The target is methenyltetrahydrofolate cyclohydrolase from Sporomusaceae.

Target sequence: MLSSLTIGEYAAKLASEEAPPGGGSTAALTGVLAVGLAEMAVNYSLQTAKLVKNREFLAAKQAALARLHRELSVLIDRDASALTALLAAVDLAADTPAARQSQDAAIQRFLRQAAEVPLNTAHACLEAIKISKAVMDQMDEMVISDLMAGVLMGHAGVMSALLSTAINLNELEDEALVGSLKTQIHDIRRAADELKNTMEKQVYSRQTFTVMGEE

Starting minibinder sequence: RYERLREQRPRLEASIRRMLEEGGVDVESGARVTRAELEAIFARAGEEPEALEPIVDLALRILEEARAAN

This is the structural model for those sequences.
Amino acid sequence: MLSSLTIGEYAAKLASEEAPPGGGSTAALTGVLAVGLAEMAVNYSLQTAKLVKNREFLAAKQAALARLHRELSVLIDRDASALTALLAAVDLAADTPAARQSQDAAIQRFLRQAAEVPLNTAHACLEAIKISKAVMDQMDEMVISDLMAGVLMGHAGVMSALLSTAINLNELEDEALVGSLKTQIHDIRRAADELKNTMEKQVYSRQTFTVMGEE
Amino acid sequence: RYERLREQRPRLEASIRRMLEEGGVDVESGARVTRAELEAIFARAGEEPEALEPIVDLALRILEEARAAN
């Protein structure tokens, strides 16, 4: 399982001649790290929050982030399995017209999974960014940079996962599915870009971080 | 058709060979392994149940090719 490797082992395997891992499983890993940074910021803020209402709100978001952490961790391995299955299906021996038809049906089924798994990764990364936006006003100076680092990594997770969905579209025969996937790619990208840009403006307007903003 | 995917066969084969070796299968000798044993190896490696059939089929071919080369 990729998710049980050390960080060094994963990075070495990613750089190797093997597949998986690839961009999709790495997008899910990036999402795990993004959620971890948001969790770190929320956990710190829970320890320092003085108002009961603020602690209740942060505790609810901590629980939501913990769920995303587990979901994205599973998606690392699920993405890898979907890729392996797709590539193996293409290699099946198909000597008769019936066997070729059966092979094509299997390839189309695994193409759908190979597109939908990273789409789920993108959705989870976007949800992490939304939660980061929701808690941002309760973050003190100690953790705001870690929260924003998580937003930047979450955005990279969204965009890289969407590429893994998109690369399968030309080979999918189900036109209704392709149309739906294209719409979802555009909507997720737009939402992630808007949130990231809005949060960058807020963080980079702080005195400590004005160097990150406009020249 | 599917050329983008077929071109990745050497990378997939490298991954499957490593999973087999980590599962205790001697790939170079073309060890004889049952389908059920291969399913158990790949399931422990994190492969989803619906993915096992094509992965096991490819692994069996890799082992057969290794036996034939010896």

All structures and binding effects described here are computed predictions, which only experiments could confirm.

The first mutant changes binder Leu12 to Gln and Ala51 to Thr, and is a far poorer predicted binder than the start. Leu12, in helix 1, rests against target Thr84, Leu87 and Ala88. Glutamine hydrogen-bonds to the Thr84 backbone but loses Ala88, while the threonine in helix 3 adds a hydrogen bond to target Ser81. Putting an amide on a largely nonpolar patch is the likely cost, though the two effects are not separated. The start remains the incumbent, the best design so far.

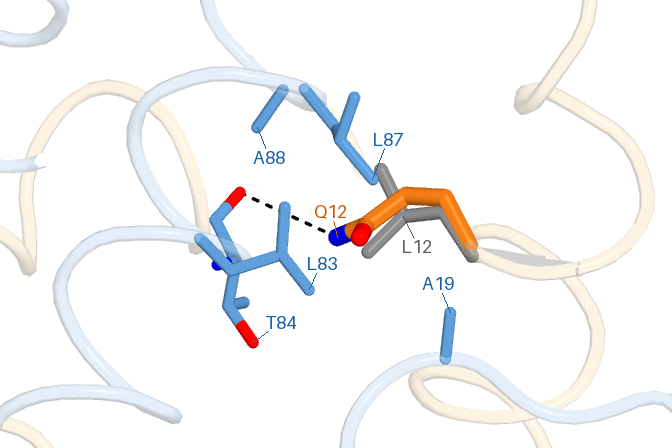
Binder Leu12 to Gln near target Thr84, Leu87 and Ala88, with the old side chain gray, the new one orange and target residues blue. Each close-up shows one of several predicted models, with close polar atoms joined by dashes; the description keeps to bonds found in a majority of the models.

Changing binder Arg4 to Phe and Glu47 to Phe is computed to be neutral, so the incumbent stays. Arg4, in helix 1, hydrogen-bonds to target Asn168 and the Ile167 backbone and forms a salt bridge with Glu171. Phenylalanine keeps only the packing against Ile167. At loop position 47, the new ring still lies against target Ser81 and Thr84 but loses the hydrogen bond to Ser81. Nonpolar contact may offset the missing polar bonds.

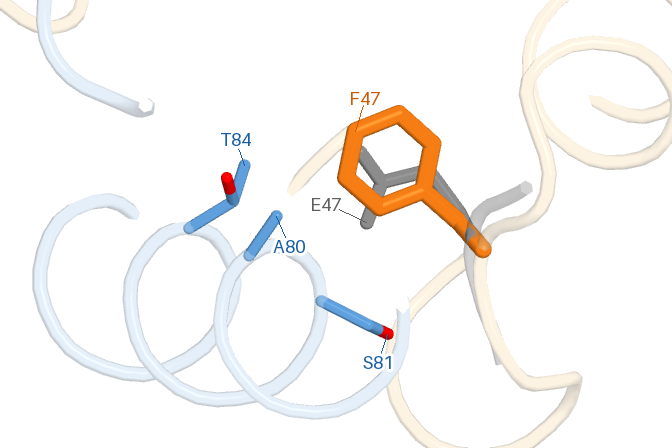
Binder Glu47 to Phe beside target Ala80, Ser81 and Thr84.

Binder Ala51 to Phe leaves predicted binding about the same and is not kept. In helix 3, alanine touches only target Ala85, whereas the ring also reaches Arg78, Ser81, Ala82, Phe110 and Gln113. Meanwhile, binder Glu47 loses target Thr84, and the binder's Glu48 backbone loses its bond to target Ser81. The extra packing may be paid for by disturbing this loop.

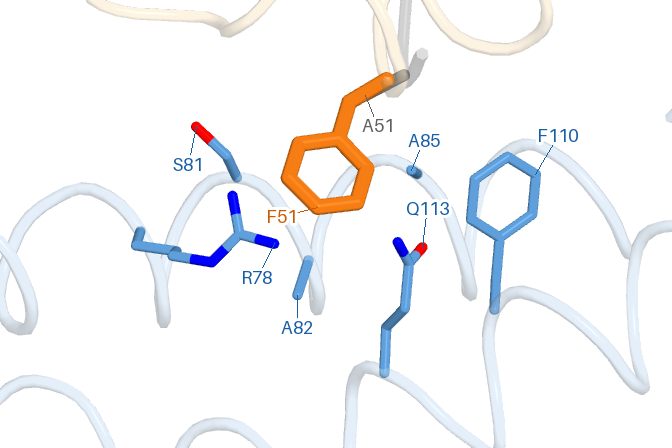
Binder Ala51 to Phe among target Arg78, Ser81, Ala85, Phe110 and Gln113.

In binder helix 2, Arg44 to Ser is computed to be neutral, and the incumbent stands. Both side chains only graze target Met1, so there seems to be little interaction to lose.

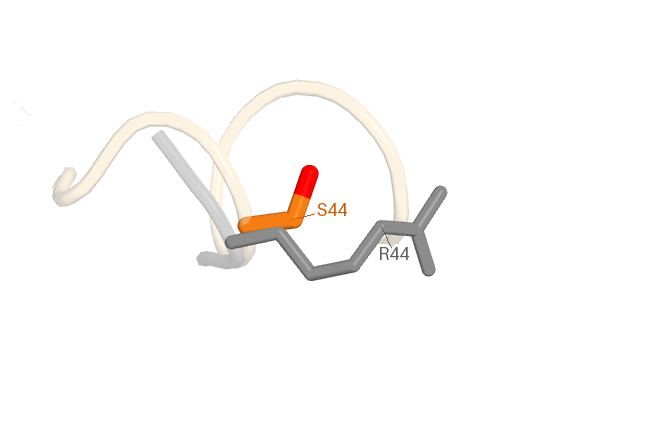
Binder Arg44 to Ser, with no target residue near enough to draw.

Pairing binder Arg4 to Phe with Glu48 to Asn gives a poorer predicted binder. This time the phenylalanine makes no lasting target contact to replace arginine's polar network. In the loop, asparagine keeps the backbone bond to target Ser81 but trades the salt bridge with Arg78 for a hydrogen bond to Gln113. Since Phe4 also appears in a neutral mutant, the decline may reflect the change at position 48 or the combination.

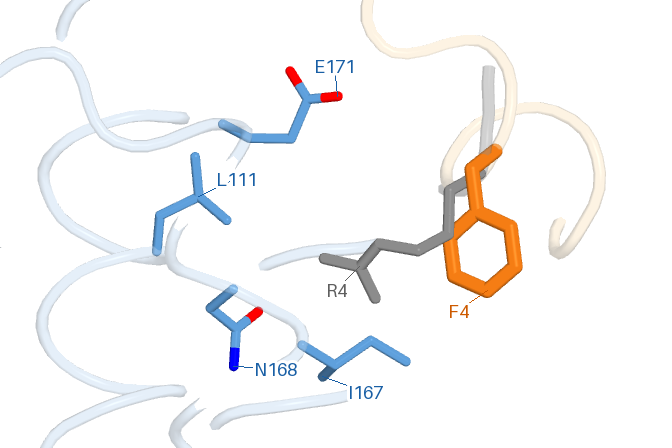
Binder Arg4 to Phe near target Ile167, Asn168 and Glu171.

With binder Arg6 to Val and Glu47 to Tyr, the mutant is neither a better nor a poorer predicted binder, and is set aside. Valine, in helix 1, still touches target Val90 but cannot hydrogen-bond to its backbone as arginine does. Tyrosine likewise keeps the packing against target Ser81 and Thr84 without the Ser81 hydrogen bond. Packing may matter more than these bonds at both sites.

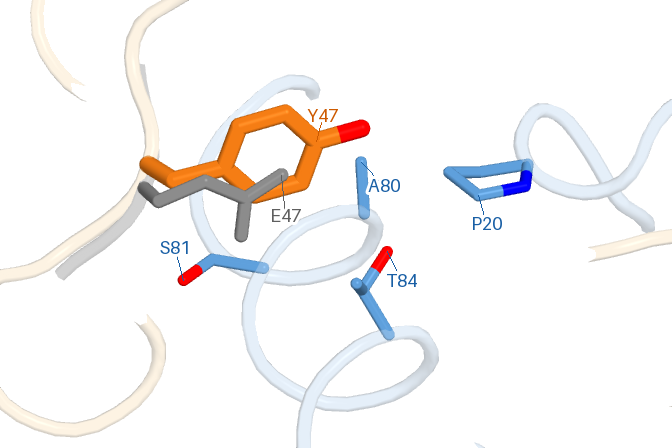
Binder Glu47 to Tyr with target Pro20, Ala80, Ser81 and Thr84.

Shortening two binder side chains, Gln8 to Asn and Glu48 to Asp, is computed to be neutral, leaving the incumbent in place. Position 8, in helix 1, still touches target Leu87. Aspartate retains the backbone bond to target Ser81 but loses the salt bridge with Arg78, which suggests that this bridge is dispensable.

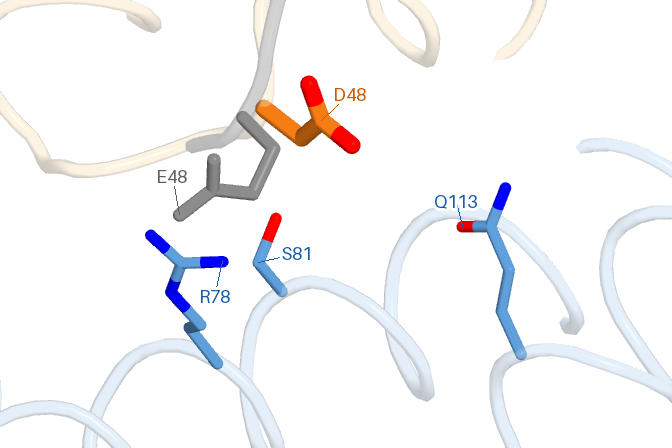
Binder Glu48 to Asp near target Arg78, Ser81 and Gln113.

Binder Arg9 to Pro is computed to be strongly unfavorable. Proline still touches target Asp91, but the salt bridge is gone, and binder Glu13 now sits close to that same negative charge. Proline also lacks the backbone amide hydrogen that a helix relies on, so distortion of helix 1 probably adds to the electrostatic cost.

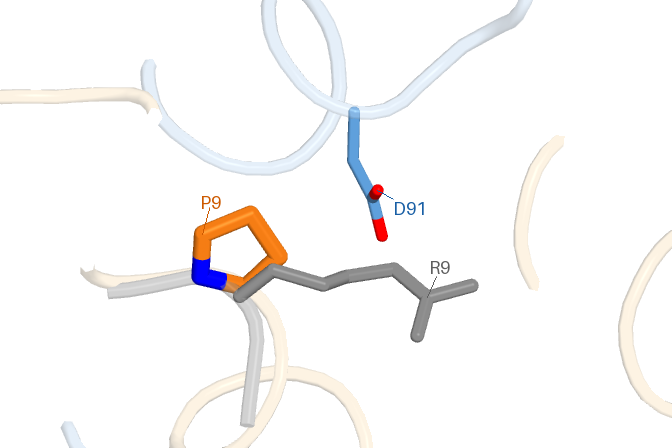
Binder Arg9 to Pro beside target Asp91.

The mutant carrying Leu5 to Lys in helix 1 is a poorer predicted binder. Leucine sits on a hydrophobic patch formed by target Leu86, Leu87 and Val90. Lysine keeps those contacts and adds bonds to target Asn168 and Glu171, but binder Arg4 loses its own hydrogen bond to Asn168 and its packing against target Ile167. The lysine appears to compete with its neighbor while bringing charge to a greasy surface.

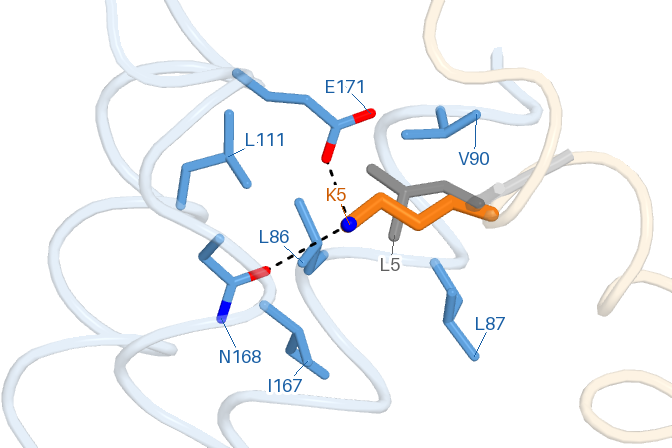
Binder Leu5 to Lys among target Leu86, Leu87, Val90, Asn168 and Glu171.

Together, binder Arg4 to Leu and Glu48 to Asp are computed to be unfavorable. Leucine retains none of arginine's contacts with target Ile167, Asn168 and Glu171, and aspartate again lacks the bridge to target Arg78. Because Asp48 is tolerated in an earlier pairing, the loss at position 4 is the likelier cause.

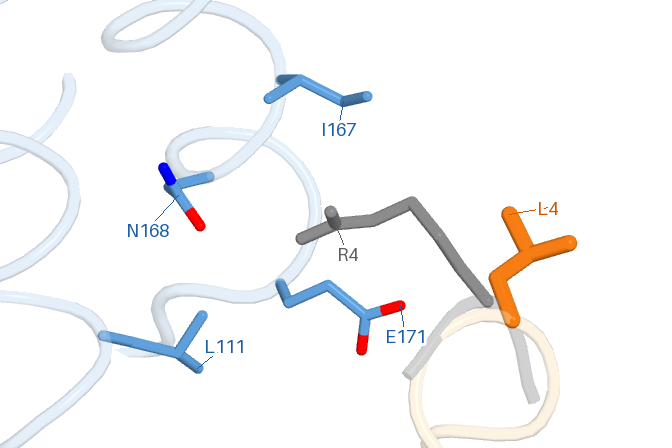
Binder Arg4 to Leu near target Leu111, Ile167, Asn168 and Glu171.

Mutating Arg61 to Trp in helix 3 yields a comparable predicted binder, which is not carried forward. Arginine's salt bridge and backbone hydrogen bond with target Asp91 disappear, and tryptophan finds no stable partner. Binder Arg9 also loses its bridge to Asp91. The contacts do not explain why these losses cost so little.

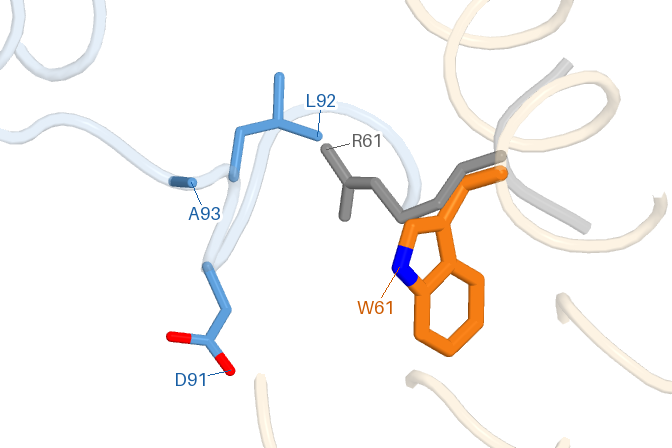
Binder Arg61 to Trp near target Asp91, Leu92 and Ala93.

A mutant with binder Tyr2 to Asp and Arg9 to Ala is a poorer predicted binder. Tyr2, in the N-terminal loop, hydrogen-bonds to target Asp104 and Gln108 and lies against Ile107 and Glu171. Aspartate hardly reaches this surface, whose acidic residues may repel it, and binder Arg1 loses its bridge to Asp104. Alanine, for its part, gives up the bridge to target Asp91. Either mutation could account for the decline.

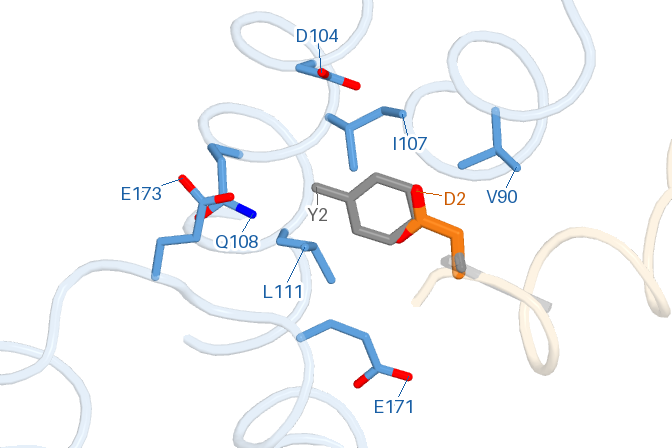
Binder Tyr2 to Asp with target Asp104, Ile107, Gln108 and Glu171.

Combining binder Glu7 to Ser with Glu47 to Gln gives a better predicted binder, and both mutations pass into the new incumbent. Position 7, in helix 1, has no persistent target contact before or after, and glutamine reproduces glutamate's contacts with target Ser81 and Thr84. The contacts therefore do not explain the gain. Each mutation removes a negative charge, which may help against a site rich in acidic residues, but neither can be credited alone.

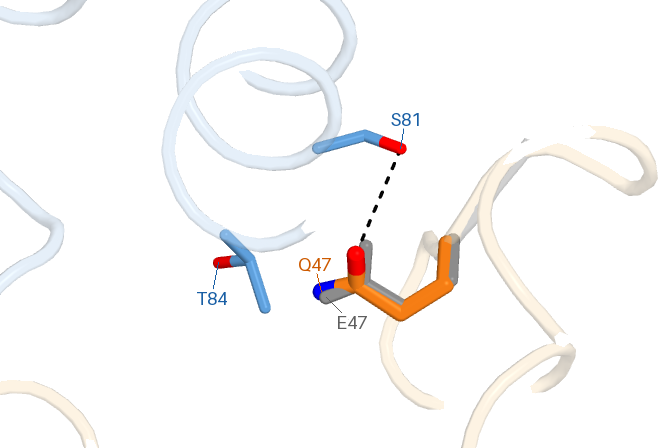
Binder Glu47 to Gln beside target Ser81 and Thr84.

Against the new incumbent, binder Ala43 to Arg is computed to be neutral and is dropped. Neither residue engages the target from this spot in helix 2, so simply adding positive charge anywhere does not seem to be enough.

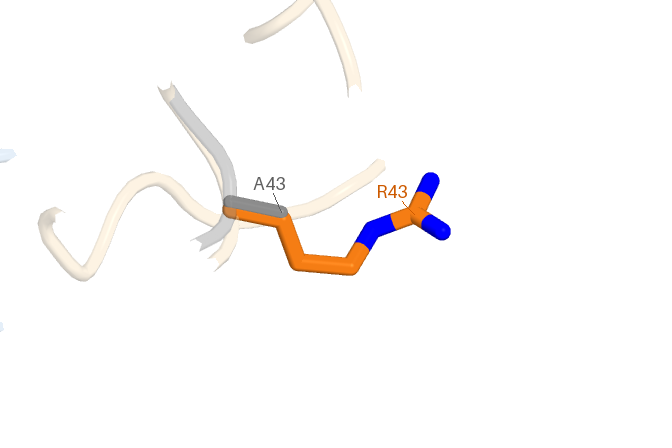
Binder Ala43 to Arg, with no target residue within drawing range.

At the binder's C-terminus, Asn70 to Ser makes no real difference to predicted binding, and the incumbent is retained. This fits a loop position where neither side chain has a consistent target partner.

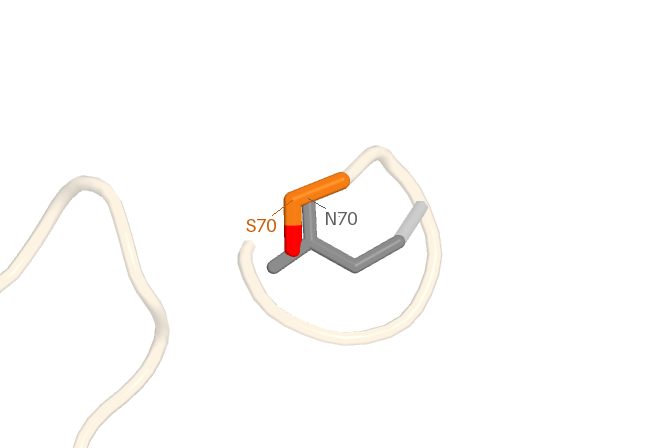
Binder Asn70 to Ser, with no target residue close enough to show.

Binder Arg4 to Lys with Gln8 to Ile is computed to be highly unfavorable. Isoleucine touches target Leu87 as glutamine does, but lysine holds none of arginine's contacts with target Ile167, Asn168 and Glu171. Its charge is the same, yet its single amine probably cannot span several partners as the broad guanidinium group can. The isoleucine is not tested alone and may share the blame.

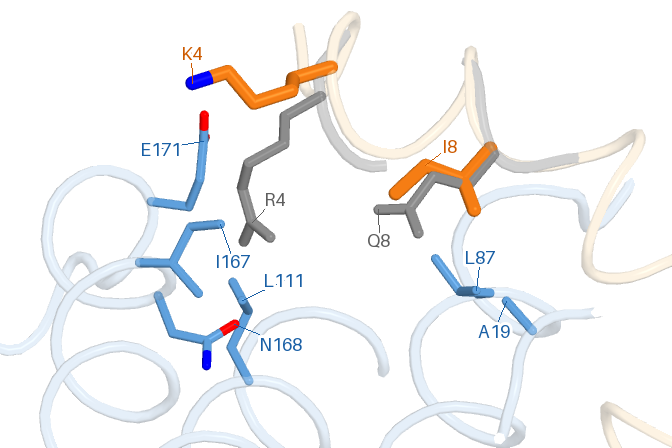
Binder Arg4 to Lys and Gln8 to Ile near target Leu87, Ile167, Asn168 and Glu171.

Binder Glu13 to Arg, in helix 1, is computed to be favorable, and this mutant becomes the incumbent. Glutamate has no regular target contact, whereas arginine forms a salt bridge with target Asp91 alongside binder Arg9. Binder Arg61 gives up its bonds to Asp91, and binder Pro54 gains packing against target Ala85 and Ala89. The benefit plausibly comes from replacing a potential repulsion near Asp91 with an attraction.

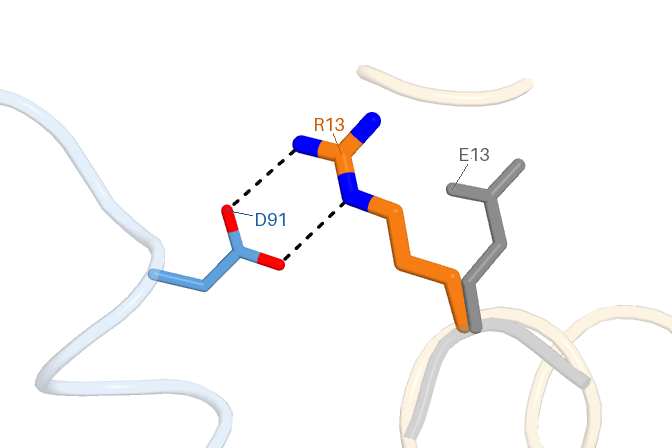
Binder Glu13 to Arg beside target Asp91.

The mutant with binder Arg61 to Lys is a similar predicted binder to this incumbent and does not replace it. Arginine here only rests against target Leu92, and lysine merely brushes Asp91 and Leu92. As with tryptophan, position 61 appears to contribute little.

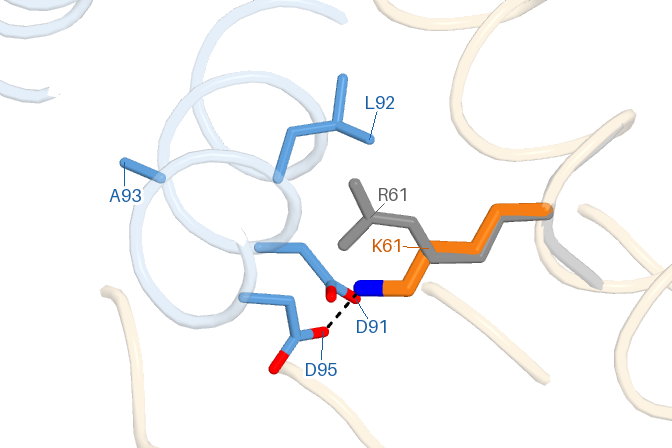
Binder Arg61 to Lys near target Asp91, Leu92, Ala93 and Asp95.

The best design overall carries Glu7 to Ser, Glu13 to Arg and Glu47 to Gln. It is a far better predicted binder than the start, and its interface is modelled with confidence.

Final sequence: RYERLRSQRPRLRASIRRMLEEGGVDVESGARVTRAELEAIFARAGQEPEALEPIVDLALRILEEARAAN

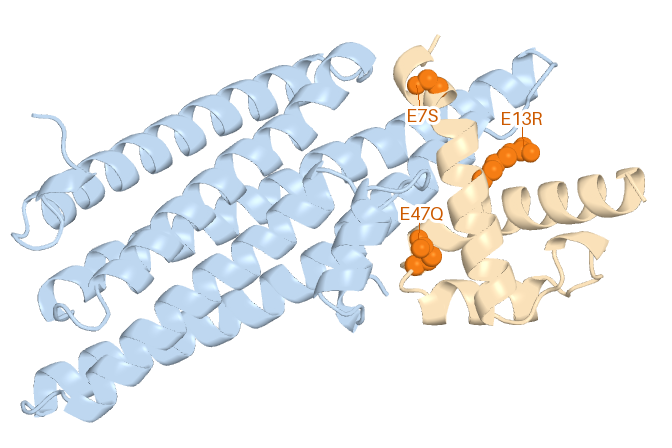
The whole final complex, with the target pale blue, the binder pale orange and the mutated side chains Ser7, Arg13 and Gln47 as orange spheres.

For this target, the predictions favor a binder whose first helix combines hydrophobic packing with well-placed arginines. Binder Leu5 and Leu12 cover the target surface formed by Thr84, Leu86, Leu87, Ala88 and Val90, and are best kept nonpolar. Binder Pro54, Ile55 and Leu58 extend that packing from helix 3, while binder Arg11 and Arg18 meet the region around target Glu18, though none of these is tested by mutation.

Arginine is favored at binder positions 9 and 13, facing target Asp91, and at position 4, where it links target Ile167, Asn168 and Glu171. Every mutant in which position 4 loses all contact is a poorer predicted binder, although each carries a second mutation. Binder Tyr2 also appears worth keeping. Neutral polar residues at binder positions 7 and 47 are favored as a pair, and positions 43, 44, 61 and 70 tolerate the changes tried.

The predictions argue against proline at binder position 9, polar or charged groups on the hydrophobic patch, and acidic side chains near target Asp91 or Asp104. Extra contacts alone do not ensure a better predicted binder, particularly when they displace those of a neighbor.